The starting design was a 118-residue nanobody set against methionine aminopeptidase 2 from Bacteroidota.

Target: MVDASKNILLSAISRIKGGIRINEIGHYIETEARKKGYLVIKNLGGHGLGKALHEEPFDLLNYKDPNDKRRFRKGTVVAIETFINTHSTLAIEQADGFTLLGNKGGFAVQHEHTLVVTDDKPIILTAVD

Starting design: QVQLVETGGGLVQPGGSLKLSCAASGSISSFYSLGWYRQAPGKQRELVATMLSGRPPLSEDSVKGRFTISRDNAKNTVYLQMNSLKPEDTAVYYCNARPYGQPFNSYWGQGTQVTVSS

Residues are numbered sequentially along each chain, not by an antibody scheme. The binder's CDR1 and CDR2 lay against target loops around N43 and D59, while F104 in CDR3 rested on target E93, G97, F98 and L100. The framework also took part, with Y37 and L47 against target I92. All structures and outcomes here come from prediction, and none was measured in an experiment.

## Y32F, G54N, Y100N and G101V

The variant combining Y32F, G54N, Y100N and G101V was predicted to bind the target better. In CDR1, Y32 had touched target L44 and hydrogen-bonded to the G45 backbone; F32, lacking the hydroxyl, lay against target N43, D59 and L61 instead. In CDR3, G101 had only grazed the target, whereas V101 reached its L44, G45, H47 and D59. N100 gave up the tyrosine's contacts with target H54 and F58, and binder position 54 had no steady partner before or after.

The added packing plausibly helped, but no single swap can take the credit. All four were carried forward as the working design.

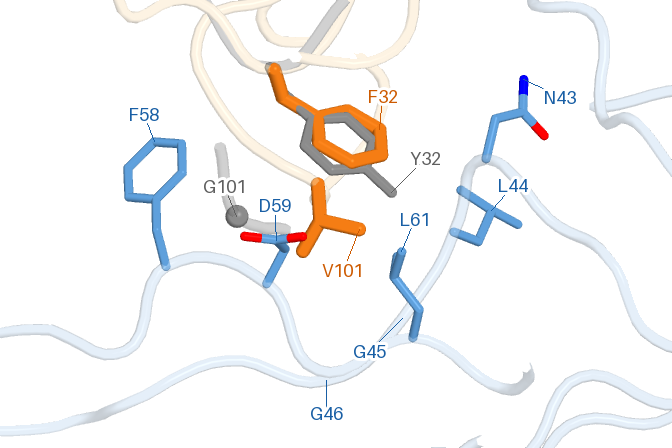
Y32F and G101V near target N43, L44, G45, D59 and L61, with the old binder laid onto the new pose, old side chains gray, new ones orange and target residues blue. The close-ups each come from a single predicted structure, whose polar contacts are dashed; the description keeps to bonds found in a majority of the models.

## F32L

Binding after F32L was predicted to be weaker. The leucine left target N43, D59 and L61 for F58, the pose shifted, and binder R98 lost its hydrogen bond to the target's N43 backbone. Leucine is also hydrophobic, so the ring's size and flat shape probably mattered. F32 stayed.

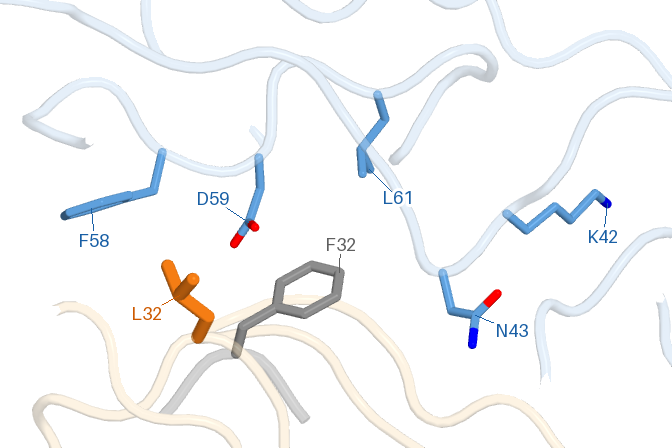
F32L beside target N43, F58, D59 and L61.

## S53R

The modelled interaction of the S53R variant gained strength over the working design. In CDR2, S53 had made no lasting contact. The longer, positively charged arginine reached target F58 and formed a salt bridge with target D59, which likely explains the gain. R53 was kept.

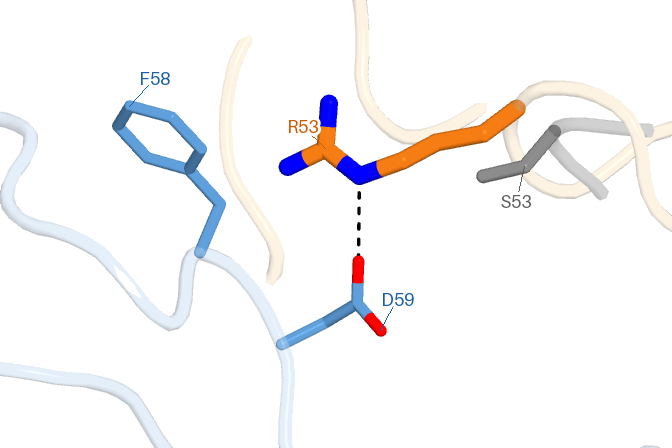
S53R with target F58 and D59.

## P103I

With P103I, the binder was expected to hold the target just as before. This CDR3 proline had touched target L44 and L100. Isoleucine kept only L100, while hydrogen bonds appeared from binder V101 to target G45 and from binder W108 to target E93. The changes may have offset one another, and P103 remained.

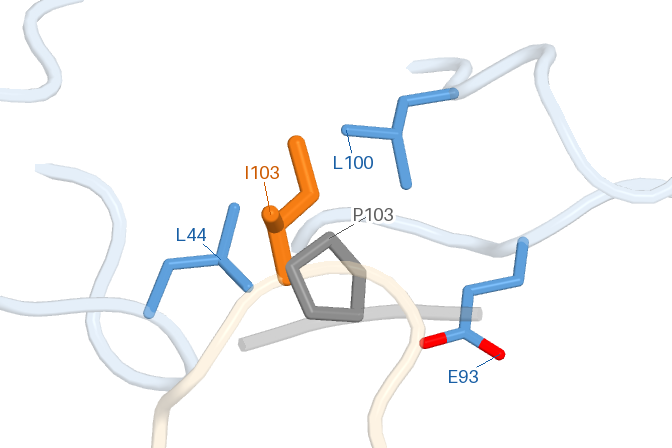
P103I near target L44, E93 and L100.

## S106G

In the S106G variant, the computed bond with the target was stronger than in the working design. Yet this CDR3 serine had hydrogen-bonded to target E93, and glycine made no steady contact, so the contacts do not explain the gain. Glycine's backbone freedom may have let the loop settle better. G106 joined the working design.

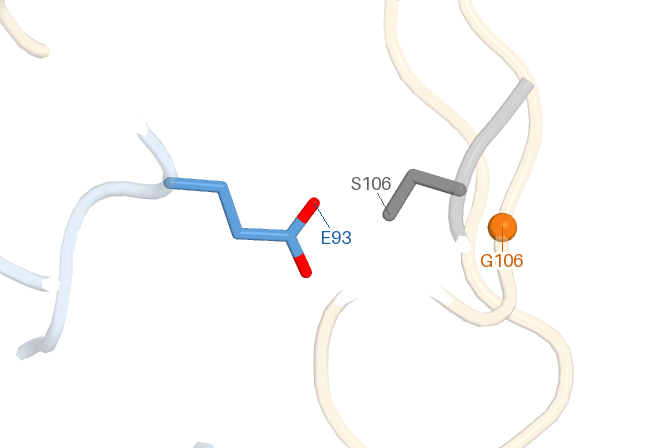
S106G beside target E93.

## R55E

The R55E variant was predicted to bind about as tightly as the working design. By now, R55 in CDR2 lay against target Y63 and K42, close to the lysine's like charge. Glutamate turned that pairing into a salt bridge and still touched Y63, but binder L52 lost target N43. Surface salt bridges often yield little, because both charges must shed water to pair. R55 was retained.

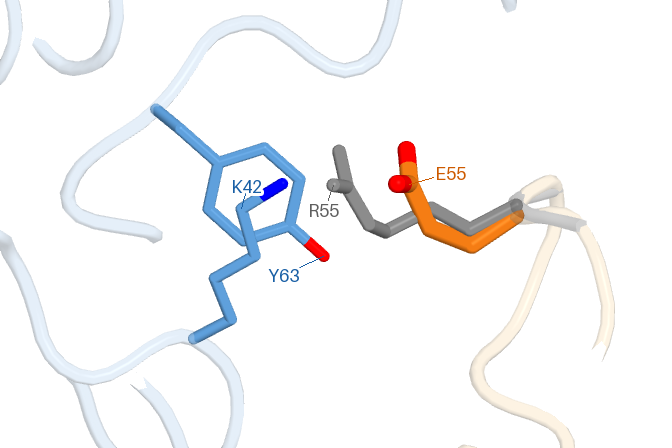
R55E with target K42 and Y63.

## F32S, L52M, V101G and Q102S

The variant carrying F32S, L52M, V101G and Q102S was predicted to bind far worse. Binder S32 traded the ring's packing on target N43 and L61 for a hydrogen bond to D59. M52 kept target N43 but lost K42. G101 replaced valine's packing on target N43, L44, G45 and D59 with backbone hydrogen bonds, and S102 bonded to target G45 and E81, where glutamine had no steady partner.

Binder N54, which had by now acquired hydrogen bonds to target D65 and N67, lost them. The new polar contacts apparently could not repay these losses, though the blame cannot be assigned from this variant. None of the swaps was kept.

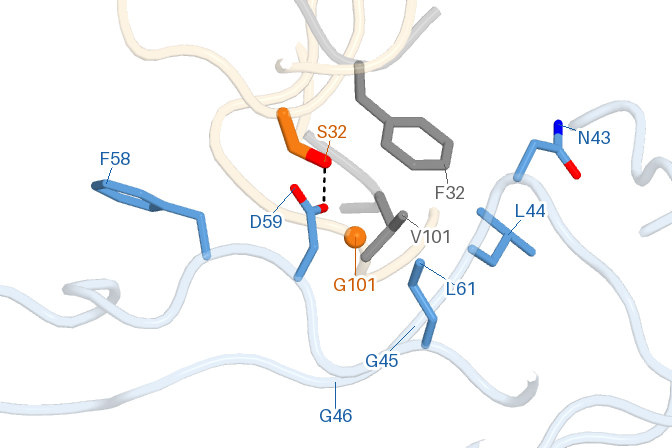
V101G and F32S near target N43, L44, G45, D59 and L61.

## R55Q

Predicted binding after R55Q was about the same. Neutral glutamine dropped the contact with target K42 and kept Y63. Positive, negative and neutral side chains had now fared alike, suggesting that charge mattered little here. The working design was unchanged.

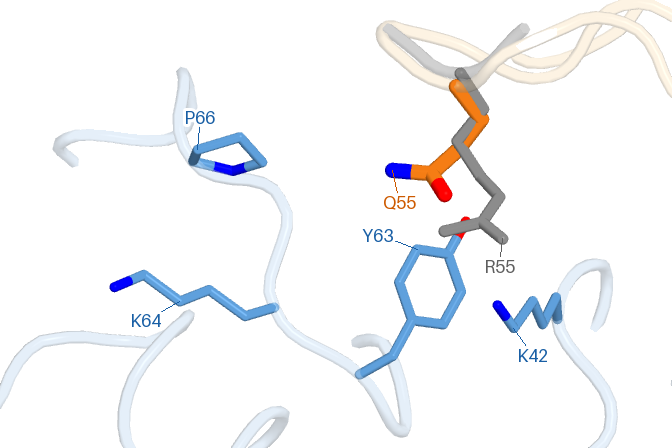
R55Q near target K42 and Y63.

## F104W

The modelled interaction of the F104W variant kept the strength of the working design. Like phenylalanine, tryptophan lay against target E93, G97, F98, T99 and L100, and its backbone hydrogen-bonded to E93. The larger ring fitted but found no new partner, and F104 stayed.

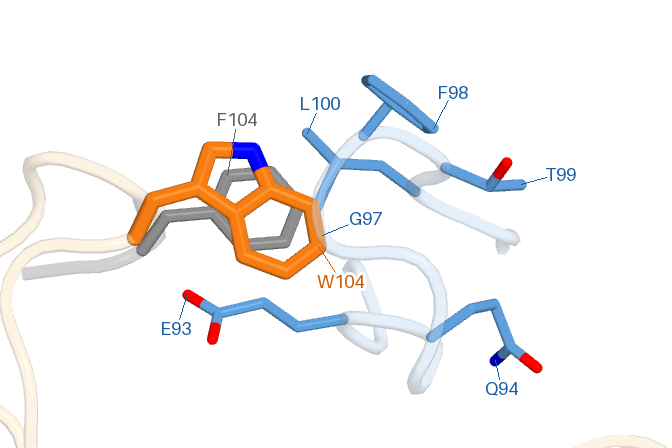
F104W among target E93, G97, F98, T99 and L100.

## L52A, L58F, R98D and P103R

With L52A, L58F, R98D and P103R, the binder was expected to bind far less avidly. No reliable pose emerged, so only the old contacts can be described. Binder L52 had touched target K42 and N43, L58 had touched target L90, and P103 had rested on target L44 and L100. R98 in CDR3 had hydrogen-bonded to the target's N43 backbone and formed a salt bridge with its E93.

Aspartate there could repel E93, and arginine at binder position 103 might sit poorly among leucines, but the effects could not be separated. All four swaps were dropped.

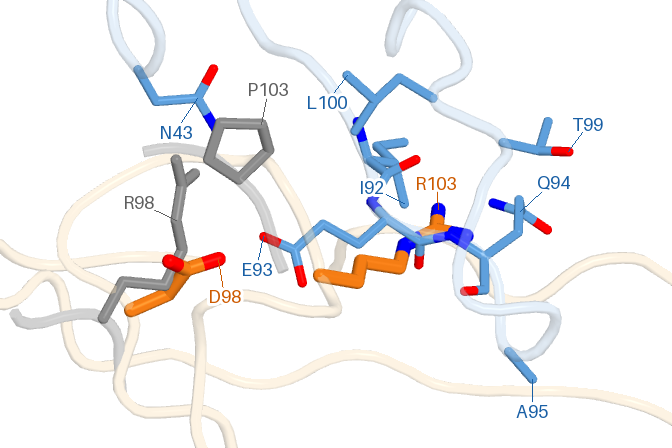
P103R and R98D near target N43, E93 and L100, with the variant laid onto the earlier design's pose.

## F32T

In the F32T variant, the predicted bond with the target was weaker. Threonine hydrogen-bonded to target D59 but gave up the ring's packing on N43 and L61, and binder L52 also lost target N43. A small polar side chain seemed a poor substitute for that broad contact, so F32 remained.

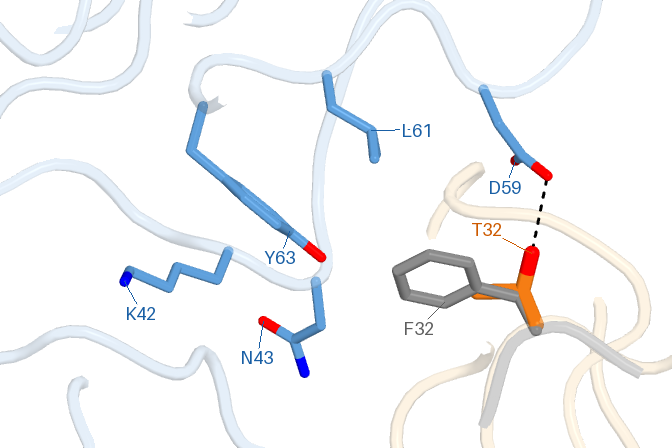
F32T beside target N43, D59 and L61.

## F32S

Taken alone, F32S was predicted to bind less tightly than the working design. Serine only brushed target D59, and the packing on target N43 and L61 was lost again. The drop was smaller than when F32S came with L52M, V101G and Q102S, implying that those swaps together had added harm. The phenylalanine was retained.

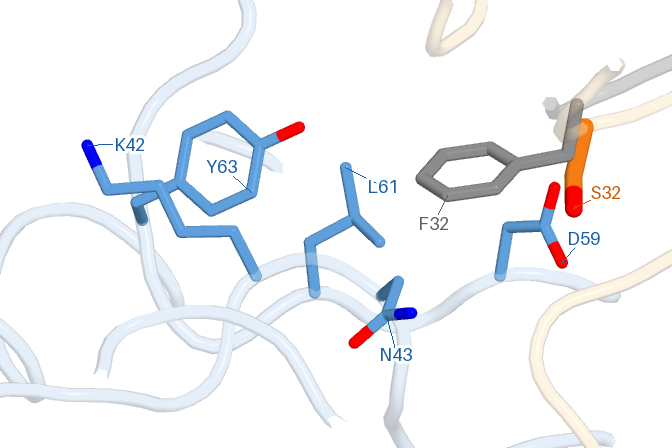
F32S near target N43, D59 and L61.

## R98N

The R98N variant was predicted to bind far worse, and it yielded no trustworthy pose. Arginine had linked the target's N43 backbone to E93, spanning two separate stretches of the site. Asparagine is shorter and uncharged, and presumably could not do this. Losing R98 may therefore have been enough to account for the collapse of the variant containing R98D. R98 stayed.

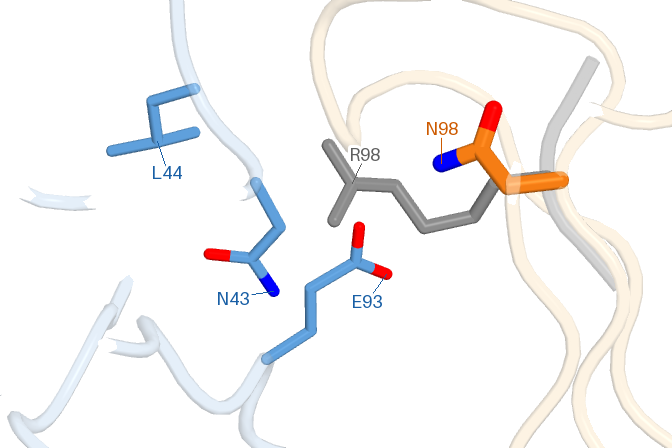
R98N near target N43, L44 and E93, with the variant laid onto the earlier design's pose.

## F104Y

Binding after F104Y was computed to be about the same. Tyrosine kept most of the ring's packing and added hydrogen bonds to the target backbone at Q94, F98 and T99. These may simply have replaced bonds to water. All the aromatic residues tried here performed alike, and F104 was kept.

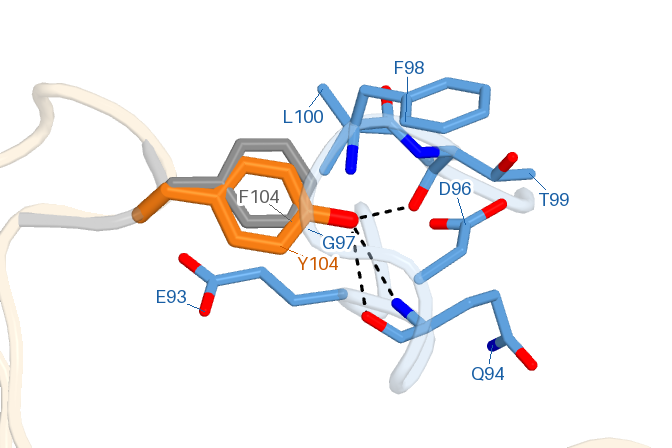
F104Y among target E93, Q94, F98, T99 and L100.

## P103Y

The predicted interaction of the P103Y variant matched the working design in strength. Tyrosine touched target L44 and L100, as proline had. Binder R98 lost its salt bridge and F104 its backbone bond to target E93, while binder R45 and W108 gained contacts with that residue. The salt bridge thus seemed replaceable, at least with the arginine still present. P103 remained.

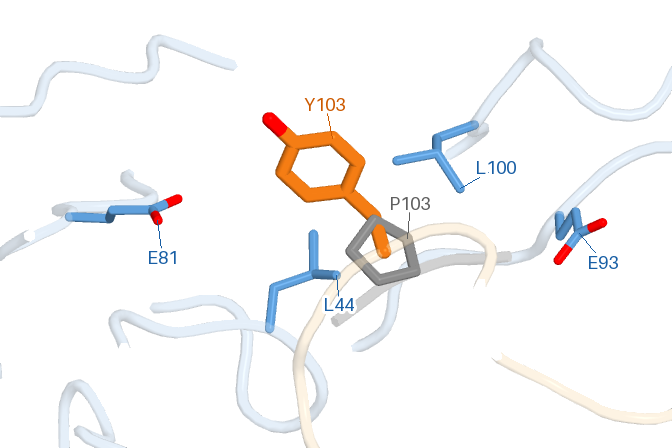
P103Y near target L44, E93 and L100.

## T50A

With T50A, the binder was expected to bind much as before. This CDR2 threonine had only skimmed target L90, and alanine made no steady contact, so there was probably little to lose. The swap was not adopted.

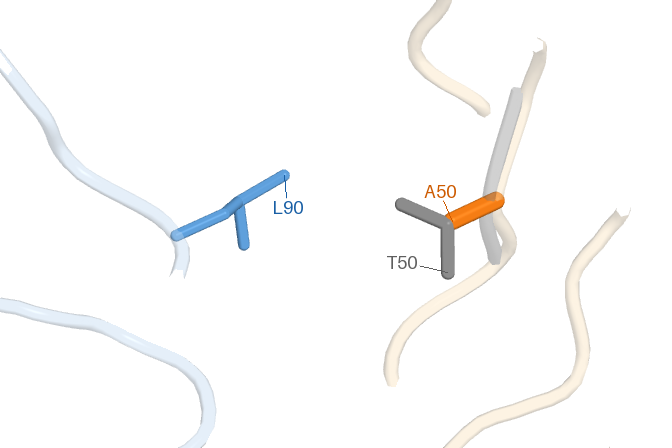
T50A beside target L90.

## The final design

The best design overall carried Y32F, S53R, G54N, Y100N, G101V and S106G. It was predicted to bind far better than the start, with a confidently modelled interface.

Final design: QVQLVETGGGLVQPGGSLKLSCAASGSISSFFSLGWYRQAPGKQRELVATMLRNRPPLSEDSVKGRFTISRDNAKNTVYLQMNSLKPEDTAVYYCNARPNVQPFNGYWGQGTQVTVSS

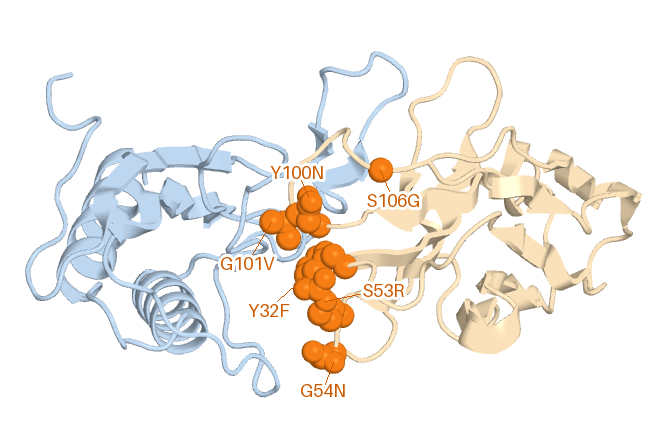
The whole final complex, with the target pale blue, the binder pale orange and side chains that differ from the start as orange spheres.

The predictions favored a binder that joined the target's loop around N43 to its strand at E93. The strongest evidence was for arginine at binder position 98, reaching both. They also favored phenylalanine at 32 against target N43 and L61, arginine at 53 facing target D59, and glycine over serine at 106. Binder V101 and N54 made extensive contacts, though neither was tested alone, and framework Y37 and L47 continued to cover target I92.

Binder position 104 accepted each aromatic ring tried, 103 accepted proline, isoleucine or tyrosine against target L100, and 55 and 50 tolerated their swaps. The predictions argued against replacing R98 with a short side chain, shrinking F32, or giving up packing for extra hydrogen bonds.